An arginine on a helix of the target, a DUF4440 domain-containing protein, stood out at this site: the starting antibody Fv met it with both acidic side chains and backbone hydrogen bonds. All structures and binding effects described here came from prediction, not measurement.

Target sequence: MSLIASVLLASAAAAAPSATPDAARAVVQRYYAAIDRRDYRTAYRSWSRGGQASGQSYQQFVRGFANTRHTSVTTGAPGRPEGAAGSSYIRVPVTVRATLKNGTAQRFTGSYTLRRVNDVDGSTAEQRQWHIEDASLRRR

Starting Fv: VH: EVQLVQSGAEVKKPGSSVKVSCKASGYTFTNDIMHWVRQAPGQGLEWIGEIFVWEGSTKYNQKFKDRATLTVDKSTSTAYMELSSLRSEDTAVYYCARLDDVDLDVWLDVWGQGTLVTVSS VL: DIQMTQSPSSVSASVGDRVTITCKASQSISKWLAWYQQKPGKSPKLLIYKASNLQSGVPSRFSDSGSGTDFTLTISSLQPEDFATYFCQQDNKFPYTFGGGTKVEIK

The predicted pose of the binder on its target:
């Protein structure tokens, strides 16, 4: 597994209470900003289920950035929200650029799928915010 | 000062449950990942699981998945570990511990004092 | 699960002795290993992490080496306060697993 794959697996400005598509886009932007400033707890927390949706332990997630110098993201227009079983899902298209510590530039394109739990019995305020559920990225 | 203070020792009968508390102070609890580890007398250490305080999500060692429940109370900065269907082999000291990721090195550095749970008929 | 095998299970040594403890993982854990010291009735104390990084306040007589599957902890000149049990731990993959411990006793 390459270092960059960990960065990409691996996703709020001040609490965005809105369920809007723009709020989901902002989550992806804040995710990469957190990675770039080395705030890995904030980045990990951007993933659903406290970070577990990334498919990595927190330790694995952090270690995946050991060789990363810089990352940035360009987001496209969010897709239409779609509902399923008490949750809403939305796709955010992205281009991700990274620079490794040795100067190597990397570029990825694809999308992030975000999820929020709807306002139903038993849901928490945290769960009702958009979180990254899945990533589908290809190195370019 | 960062501290984890656990509830006192307990004596339990087989088949019952125990709930151990771990009160955190000296840091921002809501951004924490709390781990639970146990140590049977004269034995090594065994990881039970972890809880992500900000969301309440858990990850368990498969050995304990059906019997252990980790929870948090953010308002009191307290983490809890409940173990059900107790057996004599569950006699152990139970520890809470938090990860320290200063300088991007991530390891269990802050431990509670431990809680002895004795399971006997 | 990754099995962590420590040896020896105990060692008798005198103040000033060099003590070496080994830890073997059942599969590669890269360098993701930590060593803890535990005194009777106390919680574990982190000594070394990421195979070579001493925790703040840990004396320089403690060192380790290794990567992959074979790791060692060395105490270069044993002091009275070093009589304790030592554990290795891997955190490369869930579940996190510990070695069985090595008790260092006064001869």
């Amino acid at each position: 597994m390459s270092l960059i794959a960990s960065v990409l697996l691996a996703s709020a400005a001040a609490a965005a209470p809105s369920a809007t598509p723009d709020a989901a886009r902002a989550v992806v932007q804040r995710y990469y900003a957190a990675i770039d400033r080395r705030d890995y707890r904030t980045a990990y927390r951007s993933w659903s289920r406290g970070g577990q949706a990334s498919g990595q332990s927190y330790q694995q997630f952090v270690r995946g950035f050991a060789n990363t110098r810089h990352t940035s993201v360009t987001t496209g227009a969010p897709g239409r929200p779609e509902g399923a079983a008490g949750s809403s899902y939305i796709r955010v298209p992205v281009t991700v650029r990274a620079t490794l510590k040795n100067g190597t530039a990397q570029r990825f394109t694809g999308s992030y799928t975000l999820r929020r739990v709807n306002d139903v019995d038993g849901s928490t305020a945290e769960q009702r915010q958009w979180h990254i559920e899945d990533a589908s990225l290809r190195r370019r | 000062e960062v501290q984890l203070v656990q509830s006192g020792a307990e004596v339990k009968k087989p088949g019952s449950s125990v709930k151990v508390s771990c009160k955190a102070s000296g840091y921002t609890f809501t951004n924490d990942i709390m781990h639970w580890v146990r140590q049977a007398p004269g034995q090594g250490l065994e990881w039970i699981g972890e809880i992500f305080v900000w969301e309440g999500s858990t990850k368990y060692n498969q050995k304990f998945k059906d019997r252990a429940t980790l929870t948090v109370d953010k308002s009191t900065s307290t983490a809890y570990m409940e173990l059900s269907s107790l057996r004599s082999e569950d006699t152990a000291v139970y520890y809470c511990a938090r990860l320290d990721d200063v300088d991007l090195d991530v390891w269990l550095d802050v431990w509670g004092q431990g809680t002895l749970v004795t399971v006997s008929s | 699960d990754i099995q962590m095998t420590q040896s020896p299970s105990s060692v008798s040594a005198s103040v000033g002795d060099r003590v070496t403890i080994t830890c073997k993982a059942s599969q590669s854990i890269s360098k993701w290993l930590a060593w803890y010291q535990q005194k009777p009735g106390k919680s574990p104390k982190l000594l070394i992490y990421k195979a070579s990084n001493l925790q703040s306040g840990v004396p320089s007589r403690f060192s380790d080496s290794g990567s992959g599957t074979d790791f060692t902890l060395t105490i270069s000149s044993l002091q009275p306060e070093d009589f304790a049990t030592y554990f290795c731990q891997q955190d490369n993959k869930f579940p996190y697993t510990f070695g069985g411990g090595t008790k260092v006793e006064i001869k």

That arginine was Arg41. Target residues carry no prefix, while H: and L: mark the binder's heavy and light chains, each numbered sequentially. Every candidate was compared with the template, the best design up to that point.

## Candidate 1

H:T58N and L:Y96F modified the binder, and its predicted affinity rose sharply. In CDR-H2, H:Thr58 had only grazed Gln52, whereas H:Asn58 hydrogen-bonded to it through its own backbone. In CDR-L3, removing the hydroxyl of L:Tyr96 exchanged a hydrogen bond to Gln59 for packing against it. Either loop may have become better seated, so neither substitution earned sole credit. Both entered the template.

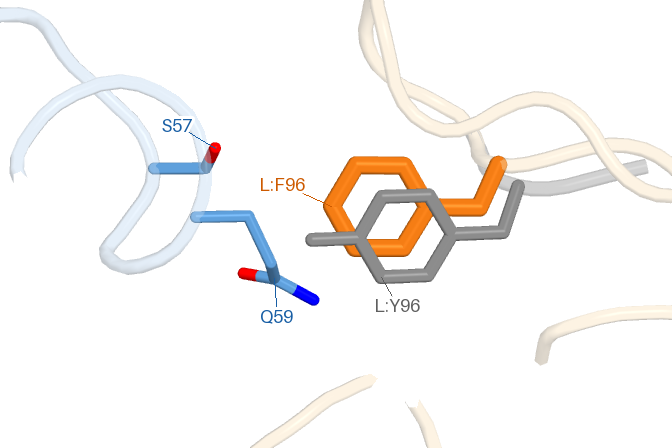
L:Y96F beside Ser57 and Gln59, with the old side chain gray, the new one orange and target residues blue. Here and below, any dashes link polar atoms that lie close in one sampled model; only those that persist from model to model count as bonds in the text.

## Candidate 2

Owing to H:D101I and H:D105G, the modelled complex weakened greatly. In CDR-H3, H:Asp101 had formed a salt bridge with Arg41, while H:Asp105 had no lasting target contact. No reliable binding arrangement emerged. Isoleucine cannot pair with arginine's charge, a likely cost, although glycine may also have loosened the loop.

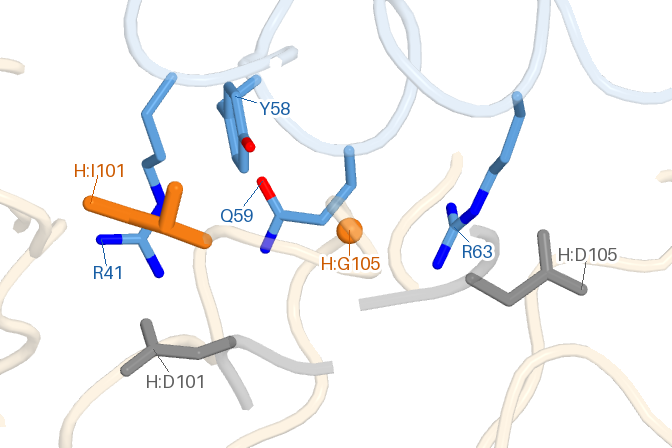
H:D101I and H:D105G overlaid on the template pose near Arg41, Tyr58, Gln59 and Arg63.

## Candidate 3

Note: with H:V106I and L:F94M in place, the binder was predicted to bind far worse. H:Val106 in CDR-H3 had rested against Tyr58 and Gln59, its backbone hydrogen-bonded to Arg63, and L:Phe94 in CDR-L3 had covered Ser57. The candidate could not be placed with confidence. Isoleucine may have crowded a snug position, or flexible methionine may have been a poor replacement for a flat ring.

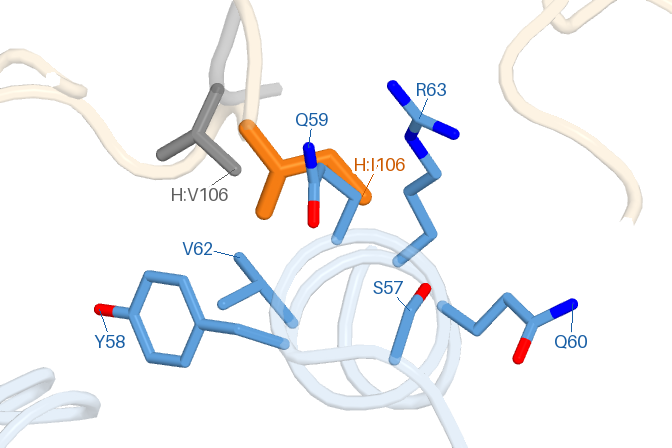
H:V106I overlaid on the template pose among Tyr58, Gln59, Val62 and Arg63.

## Candidate 4

The binder was altered through H:L99S and H:D100G, and its computed affinity fell steeply. H:Leu99 in CDR-H3 had lain against Tyr58 and Gln59; its neighbour H:Asp100 made no consistent contact. The new geometry was uncertain. Small, polar serine plausibly gave up the nonpolar cover that leucine offered the tyrosine ring, though this pair did not isolate it.

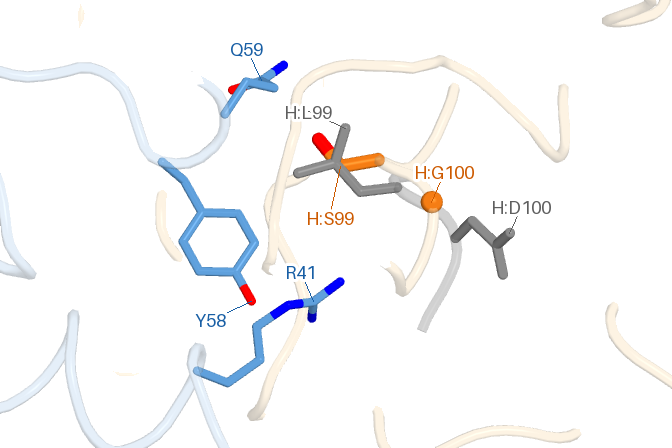
H:L99S and H:D100G overlaid on the template pose beside Arg41, Tyr58 and Gln59.

## Candidate 5

Owing to H:L99G and L:D91A, the predicted complex became much weaker. Glycine removed the side chain that had met Tyr58 and Gln59. Alanine removed the CDR-L3 carboxylate of L:Asp91, which had touched Gln59 and formed a salt bridge with Arg63. No dependable pose resulted, and lost packing, lost charge pairing or both could have been responsible.

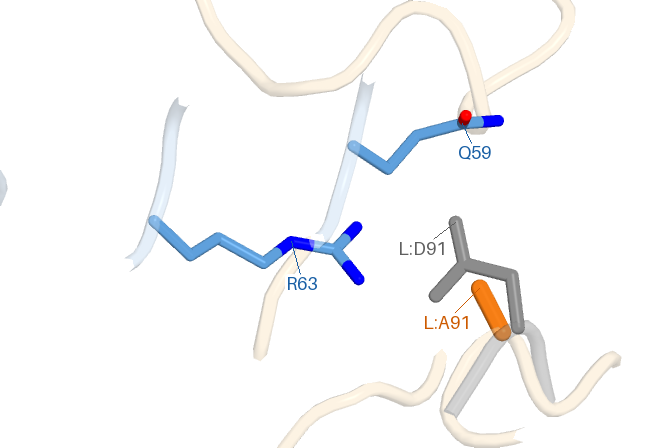
L:D91A overlaid on the template pose next to Gln59 and Arg63.

## Candidate 6

With H:N31D and H:W54G in place, the binder was expected to bind far worse. H:Asn31 in CDR-H1 had hydrogen-bonded to Arg45 and, through its backbone, to Arg41. H:Trp54 in CDR-H2 had spread across Tyr44, Arg45 and Gly50, hydrogen-bonding to the Gly50 backbone. The candidate's placement was unresolved. Aspartate might have suited the nearby arginines, but deleting the indole probably outweighed any such benefit.

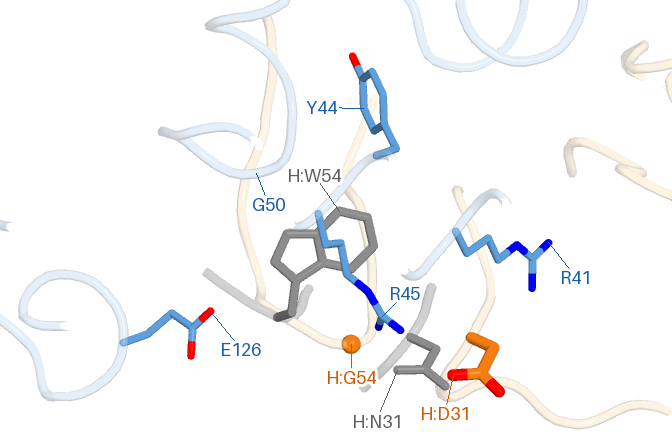
H:W54G and H:N31D with Arg41, Tyr44, Arg45 and Gly50.

## Candidate 7

Through H:W54Y and H:N58T, predicted affinity dropped sharply. Tyrosine put a smaller aromatic where H:Trp54 had spanned Tyr44, Arg45 and Gly50, and threonine restored the starting residue that had scarcely reached Gln52. No trustworthy pose was found. Reduced ring coverage and loss of the backbone bond to Gln52 were both plausible causes.

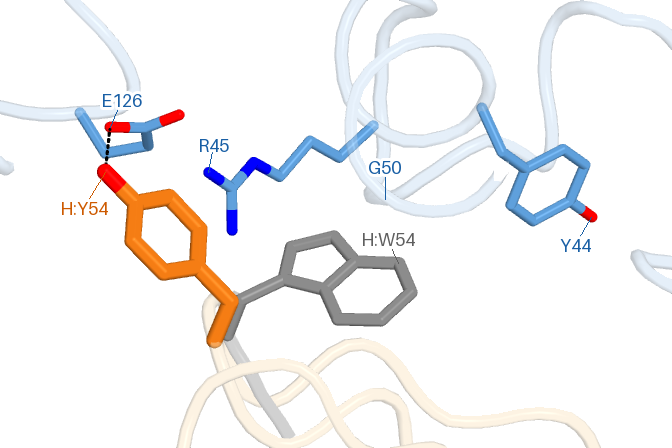
H:W54Y with Tyr44, Arg45, Gly50 and Glu126.

## Candidate 8

Owing to H:F52I and H:W54Y, the modelled complex weakened severely. H:Phe52 had contacted Tyr44, Gly50 and Gln52, forming an aromatic face on CDR-H2 with H:Trp54. The new contacts could not be established. Glycine leaves its backbone open to broad, flat rings, so shrinking both side chains probably spoiled the fit around Gly50.

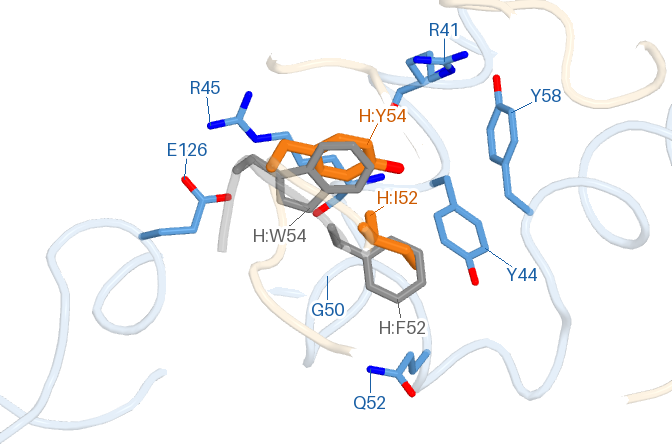
H:W54Y and H:F52I overlaid on the template pose around Tyr44, Arg45, Gly50 and Gln52.

## Candidate 9

Note: with H:N31E and H:N58L in place, computed binding was far worse. H:Asn31 had hydrogen-bonded to Arg41 and Arg45, and H:Asn58 to Gln52; the candidate had no well-defined pose. As in candidate 6, an acid near the arginines failed to rescue the pair. Since both asparagines bonded partly or wholly through backbone, altered loop shape was one possible explanation.

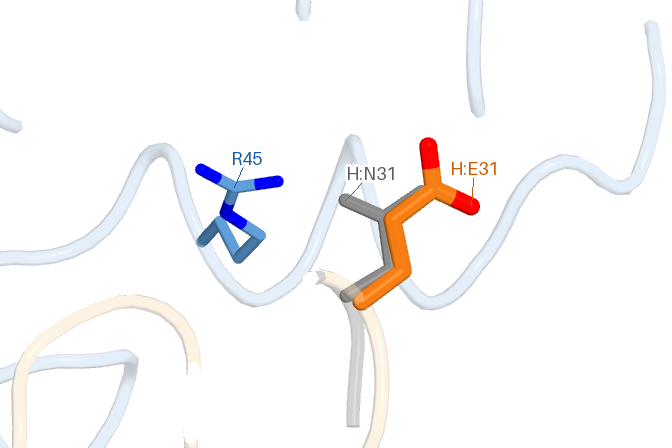
H:N31E beside Arg45.

## Candidate 10

H:L104M and L:K93N modified the binder, and its predicted affinity fell a long way. H:Leu104 in CDR-H3 had nestled against Tyr40 and Val62, while L:Lys93 in CDR-L3 had no persistent partner on the target. The binding mode became uncertain. Branched leucine may have fitted that nonpolar patch better than methionine, but the contacts did not explain so large a loss.

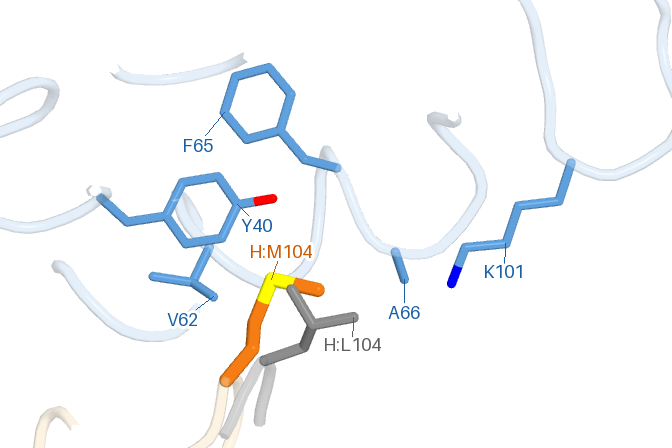
H:L104M overlaid on the template pose near Tyr40, Val62, Phe65 and Ala66.

## Candidate 11

Owing to H:W54R and L:F96T, the computed complex weakened greatly. Arginine replaced the indole lying against Arg45, and threonine replaced the ring against Gln59. No convincing arrangement remained. Repulsion from this arginine-rich surface may have compounded the loss of aromatic packing on both chains.

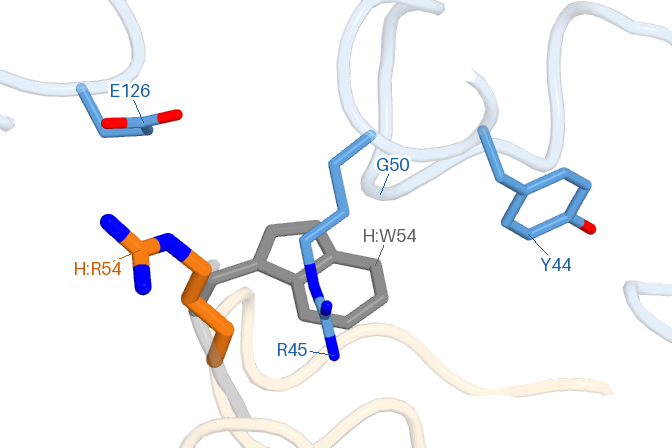
H:W54R with Tyr44, Arg45, Gly50 and Glu126.

## Candidate 12

With H:D100G and L:F94Y in place, the binder was predicted to bind better. H:Gly100 brushed Arg41, where aspartate had made no regular contact, and L:Tyr94 lay against Ser57 as phenylalanine had. More changed elsewhere. H:Glu55 gained a hydrogen bond to Gln127, H:Ser57 settled against Arg49, and the L:Asp91 backbone bonded to Arg63. The like-charge approach of H:Arg98 to Arg41 disappeared, as did the H:Asp32 salt bridge to Arg41 and the H:Glu55 bond to the Gly50 backbone.

Glycine may have let CDR-H3 relax, although the tyrosine could also have contributed. Its tolerance here suggested that H:L99S had been the main liability in candidate 4. H:D100G and L:F94Y both entered the template.

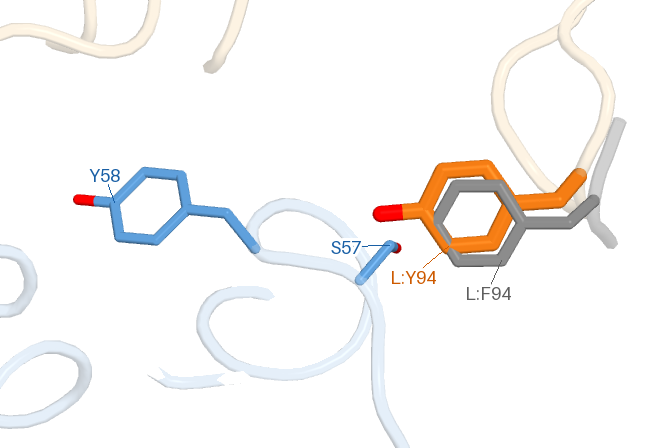
L:F94Y beside Ser57 and Tyr58.

## Candidate 13

Through H:I33L and H:E55D, modelled affinity fell sharply. H:Ile33 in CDR-H1 had touched Arg41 and Tyr58, but leucine kept only Tyr58. H:Glu55 in CDR-H2 had lain along Arg49, Gly50 and Glu126 and hydrogen-bonded to Gln127. Aspartate retained Glu126 and bonded to the Gly50 backbone, as H:Ser57 now did too, but missed Arg49 and Gln127. With charge and hydrophobicity conserved, reach and branching appeared to matter.

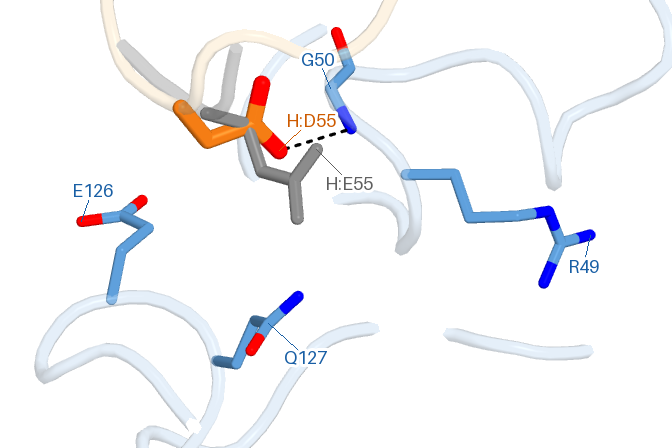
H:E55D with Arg49, Gly50, Glu126 and Gln127.

## Candidate 14

Owing to H:F52I and H:W54Y, now on the updated template, the predicted complex again weakened greatly. This time the contacts could be read. H:Ile52 kept Gly50 and Gln52, and H:Tyr54 kept Arg45, Gly50 and the bond to its backbone, but neither reached Tyr44. Packing of H:Glu55 against Glu126 and of L:Asp91 against Gln59 also vanished. Covering Tyr44 therefore looked like an important role of the original rings.

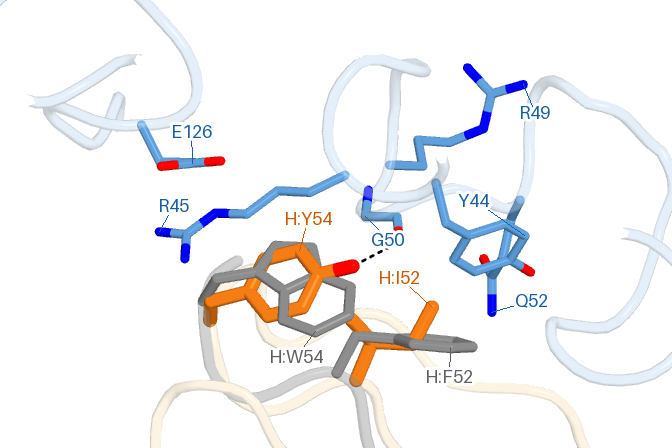
H:W54Y and H:F52I with Tyr44, Arg45, Gly50 and Gln52.

## Candidate 15

Note: with H:F52I and H:V106A in place, expected binding was far worse. H:Ile52 again missed Tyr44. H:Val106 had contacted Tyr58, Gln59 and Val62, whereas alanine reached only Tyr58. Packing was also lost between H:Glu55 and Glu126, H:Ser57 and Arg49, and L:Asp91 and Gln59. The smaller side chains seemed to loosen the interface beyond their immediate surroundings.

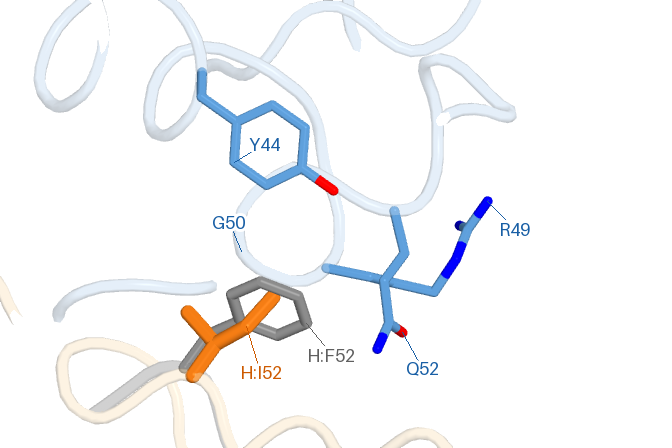
H:F52I with Tyr44, Arg49, Gly50 and Gln52.

## Candidate 16

The binder was altered through H:W54V and H:L99E, and its predicted affinity dropped steeply. H:Trp54 had covered Tyr44, Arg45 and Gly50, while H:Leu99 had leaned on Tyr58 and bonded to Arg41 through its backbone. No reliable pose was obtained. Valine was probably too small to replace the indole, and burying glutamate against Tyr58 may have been costly despite the nearby arginine.

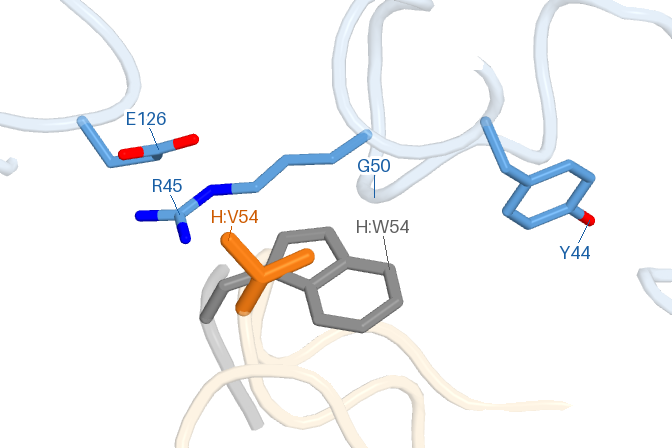
H:W54V overlaid on the template pose near Tyr44, Arg45 and Gly50.

## Final design

Candidate 12 was the best overall, with far better predicted binding than the start. It carried H:T58N, H:D100G, L:F94Y and L:Y96F.

Final Fv: VH: EVQLVQSGAEVKKPGSSVKVSCKASGYTFTNDIMHWVRQAPGQGLEWIGEIFVWEGSNKYNQKFKDRATLTVDKSTSTAYMELSSLRSEDTAVYYCARLGDVDLDVWLDVWGQGTLVTVSS VL: DIQMTQSPSSVSASVGDRVTITCKASQSISKWLAWYQQKPGKSPKLLIYKASNLQSGVPSRFSDSGSGTDFTLTISSLQPEDFATYFCQQDNKYPFTFGGGTKVEIK

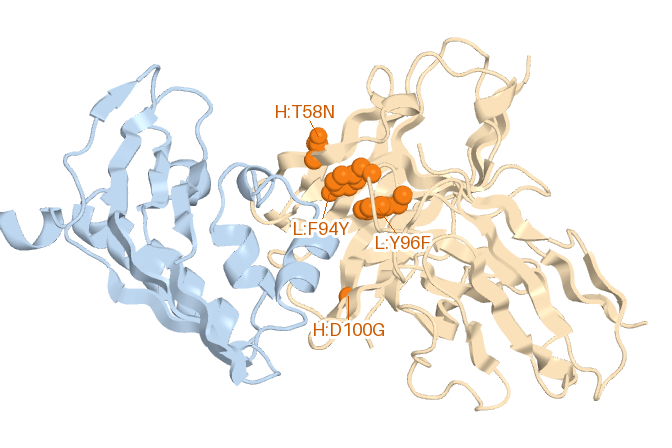
The whole final complex, with the target pale blue, the binder pale orange and side chains differing from the start as orange spheres.

The predictions favored broad aromatics at H:Phe52 and H:Trp54 over Tyr44 and Gly50, and closely fitted branched aliphatics at H:Ile33, H:Leu99, H:Leu104 and H:Val106 across Tyr40, Tyr58 and Val62. They favored acids at H:Asp101 and L:Asp91 opposite Arg41 and Arg63, glutamate's reach at H:Glu55, and hydrogen-bonding asparagines at H:Asn31 and H:Asn58. The rings of L:Tyr94 and L:Phe96 against Ser57 and Gln59, along with flexible H:Gly100, completed the preferred set.

Because substitutions came in pairs, each single-position preference remained an inference. The predictions argued against shrinking the CDR-H2 rings, removing the acids at H:Asp101 or L:Asp91, putting charge into nonpolar packing positions, and assuming that a similar side chain would fit equally well.